Researcher: The target is a bacterial antitoxin, possibly a single domain of it: MPIQTTYTQARENLAKLLDEVTQNREIVVIQRRGSEDVAMISAAELESLMETAYLLRSPKNAERLLSALGRALKNESNPQSIEQLRREVGFDSETP

The starting design is an 86-residue minibinder: SSPEEQARLKKTALDLLEIAFDQIKALRSPGLKRKAMKSAKEAKYRLSEGAPPKDVLRQIVEVFRAYLPLIAALPVFQQFVDKVFN

The two are predicted to dock like this:
Amino acid sequence: MPIQTTYTQARENLAKLLDEVTQNREIVVIQRRGSEDVAMISAAELESLMETAYLLRSPKNAERLLSALGRALKNESNPQSIEQLRREVGFDSETP
Amino acid sequence: SSPEEQARLKKTALDLLEIAFDQIKALRSPGLKRKAMKSAKEAKYRLSEGAPPKDVLRQIVEVFRAYLPLIAALPVFQQFVDKVFN
Repeated sequence: MPIQTTYTQARENLAKLLDEVTQNREIVVIQRRGSEDVAMISAAELESLMETAYLLRSPKNAERLLSALGRALKNESNPQSIEQLRREVGFDSETP
Repeated sequence: SSPEEQARLKKTALDLLEIAFDQIKALRSPGLKRKAMKSAKEAKYRLSEGAPPKDVLRQIVEVFRAYLPLIAALPVFQQFVDKVFN
């Protein structure tokens, strides 16, 4: 859950907020009167988010991922429920 | 606890590692890919050394949360985590 703060509070506590962002992977939302909110996030976390979003935009990669997760759930849950889900979403995990 | 349950958890950990490696290899950032691969390989090594599969699973989940956060946020991934740890 993001840390909510104001411009004045952020300016007064900038070093602490930077530590929260980088050390604790917090997101800080800075509210300004008359302006859109601004978020601070660690550069490393932003990179991870952007790269993972890129992976999920590929339909082939998304299908492969969901198929593999469904197979993994089958190993830990009711096999009929997982197979039914796979048929319903159109994923095929049959071997070649 | 039982040998059958331990074997099942080990199989689950291997499946999740395979998924992690597949997704990490598709990352474009060399630095991110290198860090994620190192963490996933460490988890795989611990599993091969006989570490408890549930502890390794916890470590693998942290790899997803740190390096593949939008995959970790998927409902199907959360369902998996809940099933294993609850």

Where does it sit?

Modeller: Along a mostly helical stretch of the target, from Glu47 to Ser77, where nonpolar residues such as Leu49, Leu65 and Leu69 lie among charged ones such as Glu51 and Arg64. All structures and outcomes here are predictions, and real binding may differ.

Researcher: The first round is Leu70Gln. Binder Leu70, in helix 4, rests against target Leu49, Thr52 and Ala53. What happens?

Modeller: The variant is a far poorer predicted binder than the start, which remains the baseline. No reliable pose emerges, probably because a polar amide suits this largely nonpolar patch badly.

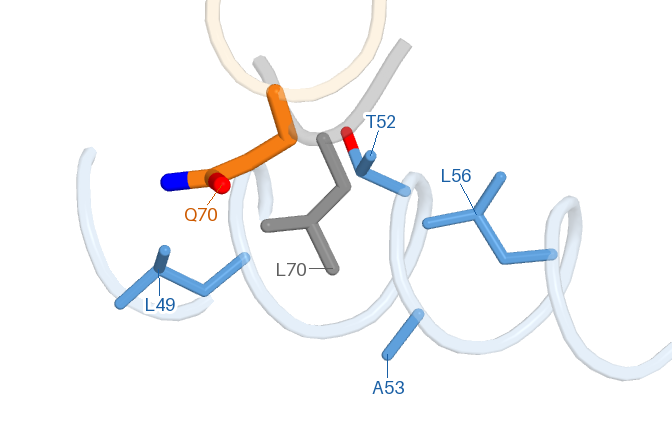
Leu70Gln is shown with the old side chain gray, the new one orange, and target Leu49, Thr52, Ala53 and Leu56 blue. The close-ups each come from a single predicted structure, whose polar contacts are dashed; some don't hold up in repeat predictions, and the text doesn't count them.

Researcher: What about Leu70Gln together with Leu9Arg? Binder Leu9, in helix 1, only grazes target Glu76.

Modeller: Again the result is a much poorer predicted binder, with no dependable placement. Leu70Gln does that by itself, so the pair says little about Leu9Arg.

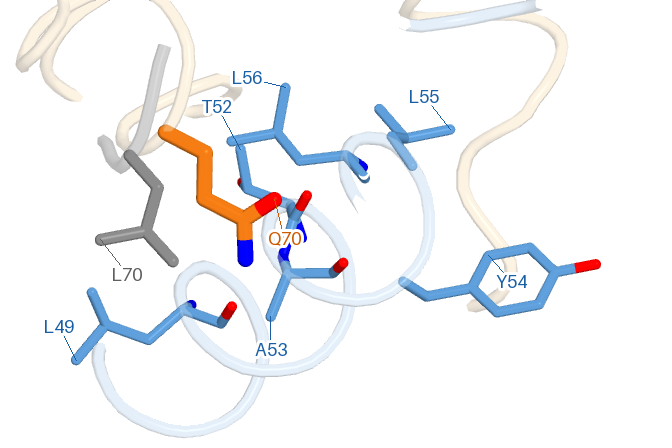
Leu70Gln is overlaid on the earlier design's pose, near target Leu49, Thr52 and Ala53.

Researcher: Binder Gln23, in helix 1, hydrogen-bonds to target Asn61 and leans on Leu65. How does Gln23Trp fare?

Modeller: It makes a far poorer predicted binder, whose position on the target is uncertain. The bulky indole presumably cannot reproduce the amide's hydrogen bond.

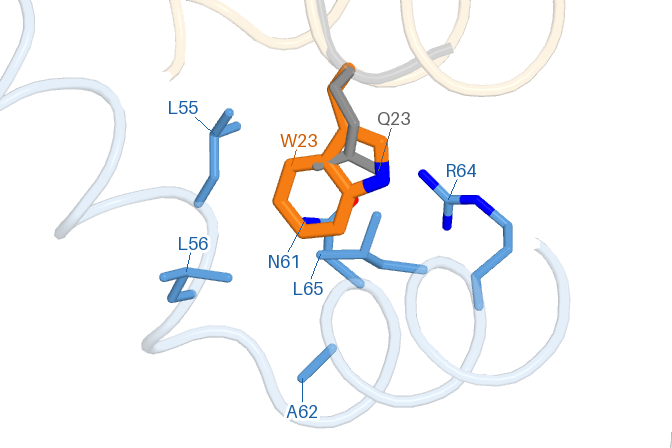
Gln23Trp is overlaid on the earlier pose, beside target Asn61, Arg64 and Leu65.

Researcher: In a binder loop, Arg28 makes a salt bridge and a backbone hydrogen bond with target Glu51, and touches Tyr54. What does Arg28Ala do?

Modeller: That gives a much poorer predicted binder, without a trustworthy pose. Alanine's methyl offers target Glu51 no polar partner, which may leave the loop unanchored.

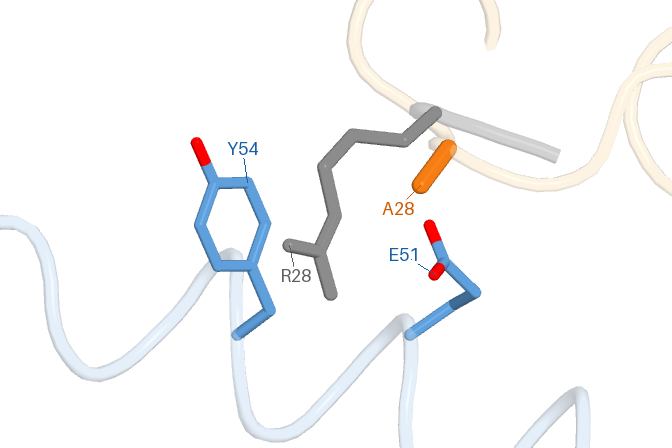
Arg28Ala is overlaid on the earlier pose, with target Glu51 and Tyr54.

Researcher: And Gln23Ile, replacing the glutamine that meets target Asn61 and Leu65?

Modeller: This too is a far poorer predicted binder, and it cannot be placed with confidence. Two hydrophobic residues of different sizes fare alike, suggesting that glutamine's polar tip matters.

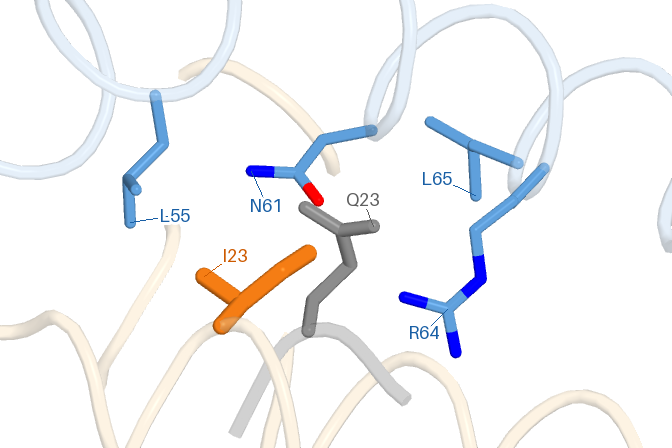
Gln23Ile appears with target Leu55, Asn61, Arg64 and Leu65.

Researcher: Leu70Val shortens the side chain facing target Leu49, Thr52 and Ala53. What follows?

Modeller: A poorer predicted binder. Valine keeps those contacts and adds target Leu56, but binder Thr12 and Lys83 lose their packing against target Glu76 and Ser77, respectively. Seating a shorter residue may shift the whole binder.

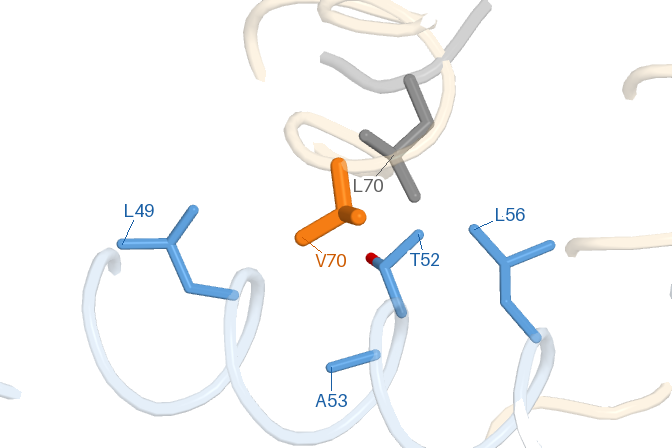
Leu70Val appears with target Leu49, Thr52, Ala53 and Leu56.

Researcher: Binder Leu32, in helix 2, lies against target Glu47, Ser48 and Glu51. What about Leu32His?

Modeller: With histidine the design is a much poorer predicted binder and has no clear pose. Although those neighbours are polar, leucine probably fits against their carbon atoms in a way that a flat, polar ring cannot.

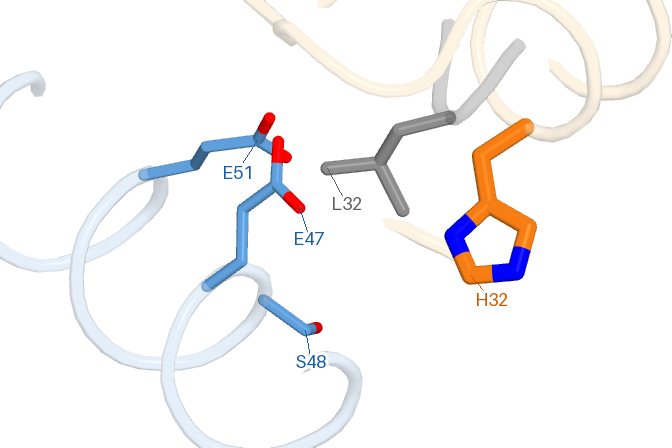
Leu32His is shown beside target Glu47, Ser48 and Glu51.

Researcher: Arg28Thr replaces the arginine that pairs with target Glu51 and touches Tyr54. How does it compare?

Modeller: As a predicted binder it is about level with the baseline, which stays. The salt bridge and Tyr54 contact go, as does binder Lys83's packing against target Ser77. However, threonine keeps the backbone bond to Glu51 and adds another hydrogen bond to it. A polar link apparently suffices here, even without a charge.

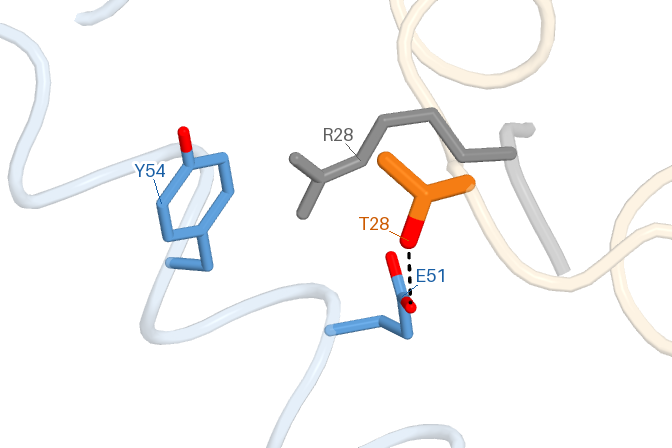
Arg28Thr is shown beside target Glu51 and Tyr54.

Researcher: Leu70Phe puts an aromatic ring where leucine meets target Leu49, Thr52 and Ala53. The outcome?

Modeller: A far poorer predicted binder, lacking a reliable pose. Hydrophobicity alone seems insufficient, and the ring may be too large for the space.

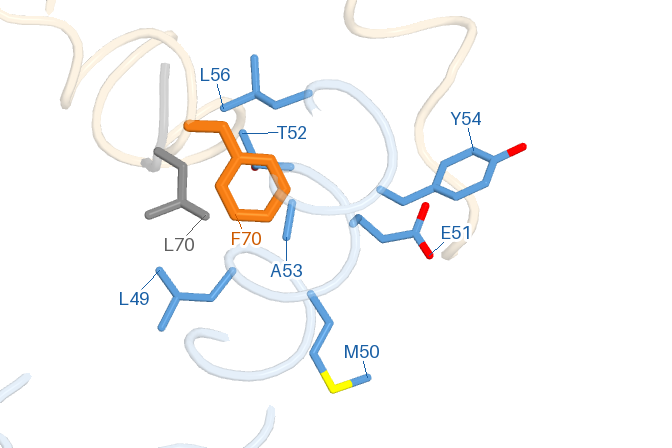
Leu70Phe is overlaid on the earlier pose, near target Leu49, Thr52, Ala53 and Leu56.

Researcher: And Leu70Tyr, against that same patch?

Modeller: Tyrosine also yields a much poorer predicted binder with no settled placement. Taken with glutamine, valine and phenylalanine, it suggests that the patch selects for both leucine's shape and its nonpolar character.

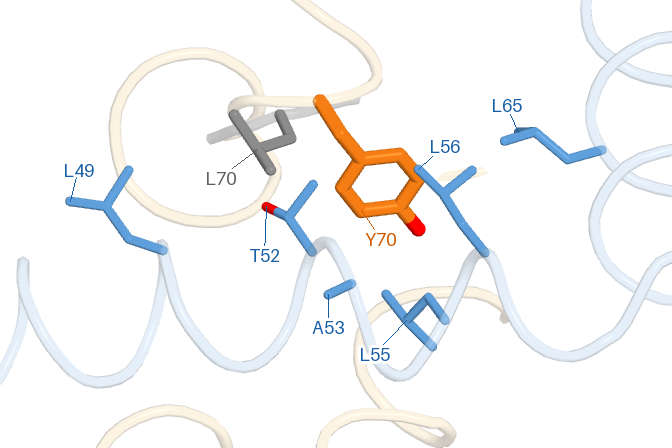
Leu70Tyr appears with target Leu49, Thr52, Ala53 and Leu56.

Researcher: The next round pairs Asp15Ser with Tyr45Arg. Binder Asp15, in helix 1, brushes target Ala72 and Asn75, while binder Tyr45, in helix 2, has no consistent partner.

Modeller: Together they give a better predicted binder, which becomes the baseline. Neither new residue holds a steady target contact, though binder Phe80 now reaches target Glu76. The contacts do not really explain the gain, and neither substitution can be credited alone.

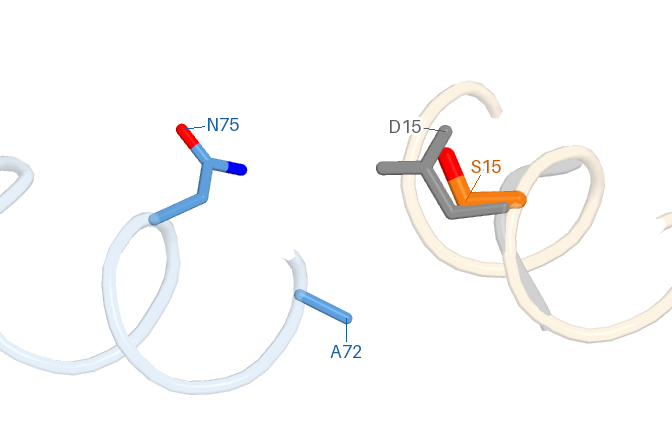
Asp15Ser is shown near target Ala72 and Asn75.

Researcher: On that baseline, what about Leu16Tyr with Arg28Met? Binder Leu16, in helix 1, skims target Leu69, and binder Arg28 still engages target Glu51 and Tyr54.

Modeller: The pair makes a far poorer predicted binder, with its pose unresolved. Methionine cannot donate a side-chain hydrogen bond to Glu51, and tyrosine might crowd the interface. Either or both could be responsible.

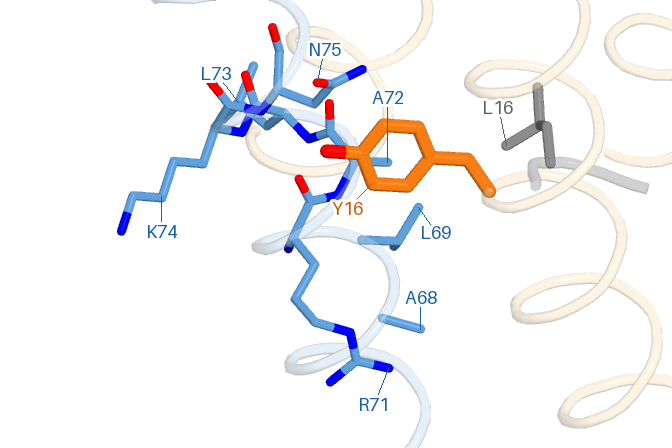
Leu16Tyr is overlaid on the earlier pose, near target Ala68, Leu69 and Ala72.

Researcher: Binder Pro69, in helix 4, sits against target Ser48 and Leu49. What does Pro69Leu give?

Modeller: A poorer predicted binder. The leucine touches target Glu45 and Leu49, and both it and binder Tyr67 form backbone hydrogen bonds to target Ser48. New contacts need not mean improvement: proline's rigidity may help shape this part of the binder.

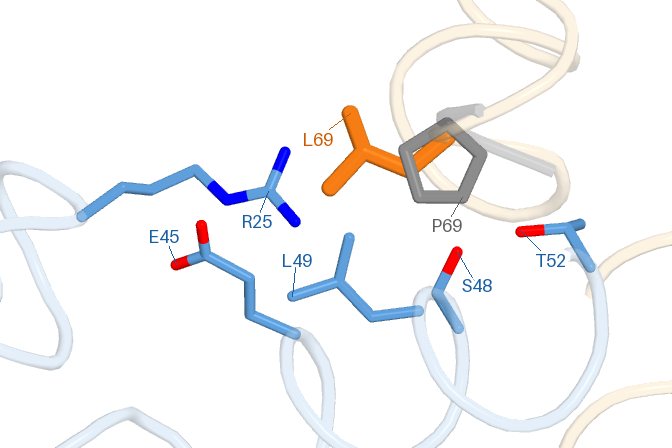
Pro69Leu appears with target Glu45, Ser48 and Leu49.

Researcher: Leu27Ile changes a binder loop residue that contacts target Glu51 and Leu55. How does the isomer do?

Modeller: It is a much poorer predicted binder. Isoleucine retains only the Glu51 contact, though that need not explain the drop. Its branch next to the backbone may suit the loop badly.

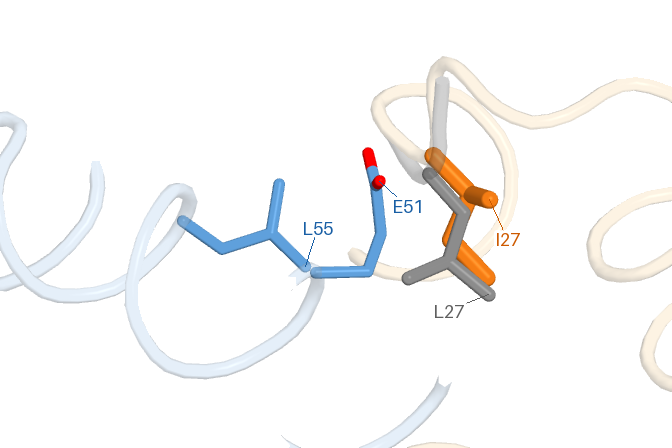
Leu27Ile is shown beside target Glu51 and Leu55.

Researcher: Binder Phe80, in helix 5, covers target Ala72, Leu73 and Glu76. What about Phe80Ile?

Modeller: This one is a better predicted binder and is carried forward. Isoleucine keeps target Ala72 and Leu73 and trades Glu76 for Leu69, plausibly a closer match for an aliphatic side chain. Elsewhere, binder Arg8 gains a backbone hydrogen bond to target Asn75 and contact with Glu76, and binder Lys11 meets Asn75.

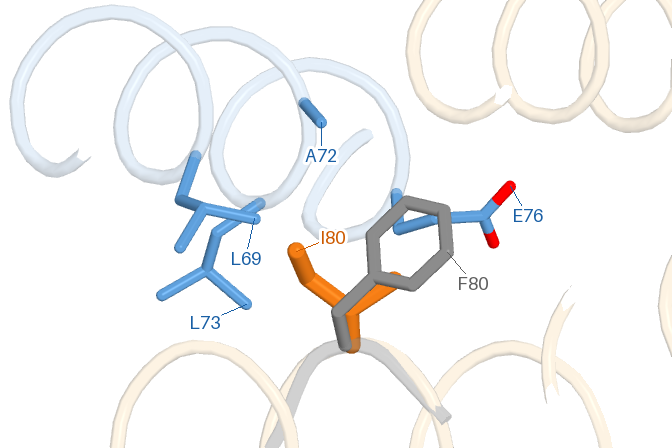
Phe80Ile appears with target Leu69, Ala72, Leu73 and Glu76.

Researcher: Next come Leu16Ile and Ala66Ser together. Binder Leu16 lightly contacts target Leu69 and Ala72, and binder Ala66, in helix 3, has a backbone hydrogen bond to target Ser48.

Modeller: The variant is a comparable predicted binder, so neither substitution is kept. Isoleucine rests on target Ala72, serine preserves the backbone bond, and binder Lys83 loses its packing against target Ser77. A bond made through the backbone probably tolerates a small side-chain change.

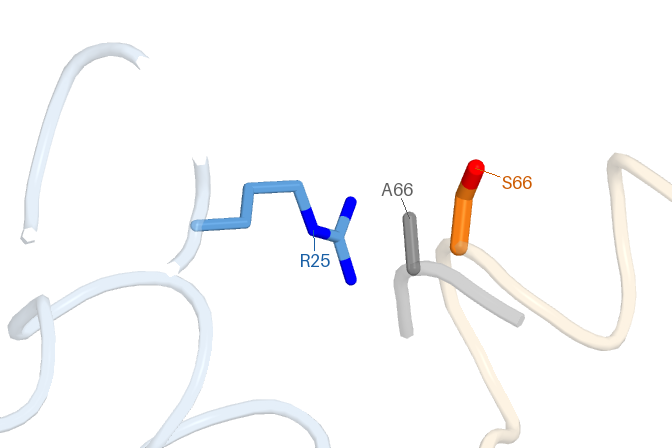
Ala66Ser is shown with target Arg25.

Researcher: What does Leu27Met do, where leucine meets target Glu51 and Leu55?

Modeller: It leaves an about equally good predicted binder, and the baseline stands. Methionine touches only Glu51, and binder Ser29 loses its backbone bond and packing with that residue. Since methionine and isoleucine both give up target Leu55, branching near the backbone is the likelier problem with isoleucine.

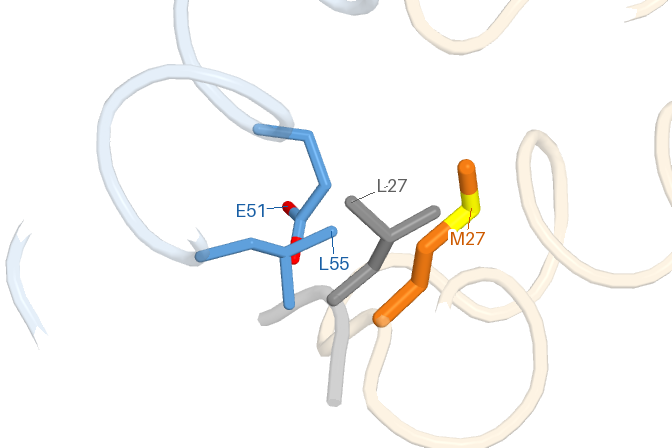
Leu27Met is shown beside target Glu51 and Leu55.

Researcher: Binder Lys44, in helix 2, makes no lasting contact with the target. What about Lys44Leu?

Modeller: The design becomes a better predicted binder and the new baseline. Leucine settles against target Leu85 and Arg86. Binder Lys11 and Leu14 meet target Pro79, and Lys11 hydrogen-bonds to the backbone of target Ser77, while binder Arg8 lets go of target Asn75 and Glu76. A nonpolar surface here seems to let the target's C-terminal helix lie against the binder.

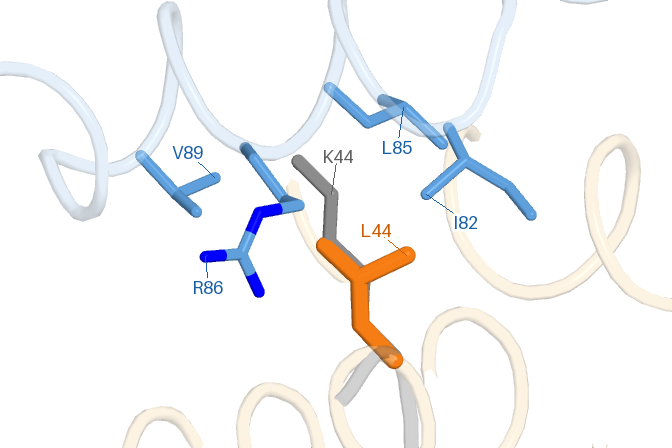
Lys44Leu is shown with the old binder overlaid on the new pose, near target Ile82, Leu85, Arg86 and Val89.

Researcher: Which design is best overall?

Modeller: That one, a far better predicted binder than the start, carrying Asp15Ser, Lys44Leu, Tyr45Arg and Phe80Ile: SSPEEQARLKKTALSLLEIAFDQIKALRSPGLKRKAMKSAKEALRRLSEGAPPKDVLRQIVEVFRAYLPLIAALPVFQQIVDKVFN

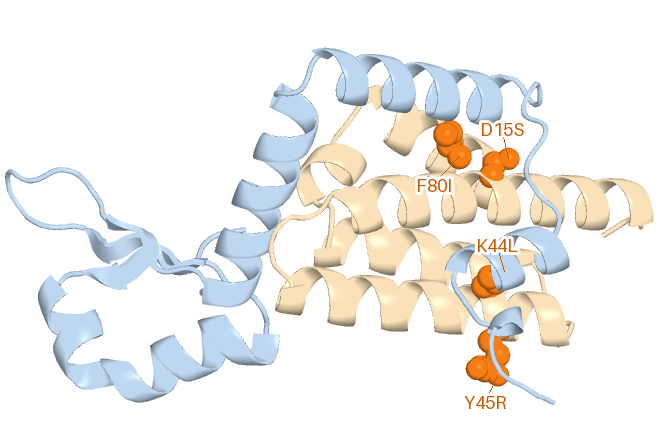
The final complex has the target in pale blue, the binder in pale orange, and side chains that differ from the start as orange spheres.

Researcher: So what does this target want from a binder?

Modeller: The predictions favor well-fitted aliphatic side chains: binder Leu70 against target Leu49, Thr52 and Ala53; binder Ile80 against target Leu69 and Leu73; and binder Leu44 against target Leu85 and Arg86. They also favor keeping the binder's Leu32 and Pro69, with leucine or methionine at position 27.

Among polar contacts, they favor binder Gln23 for target Asn61, and a hydrogen-bond donor at binder position 28, arginine or threonine, for target Glu51. Salt bridges from binder Asp22 and Lys25 to target Arg64 and Glu88, respectively, also appear in the final model, though no round tests them.

On the binder, the predictions argue against polar, aromatic or shorter residues at 70, hydrophobic replacements at 23, isoleucine at 27, alanine at 28, histidine at 32 and leucine at 69.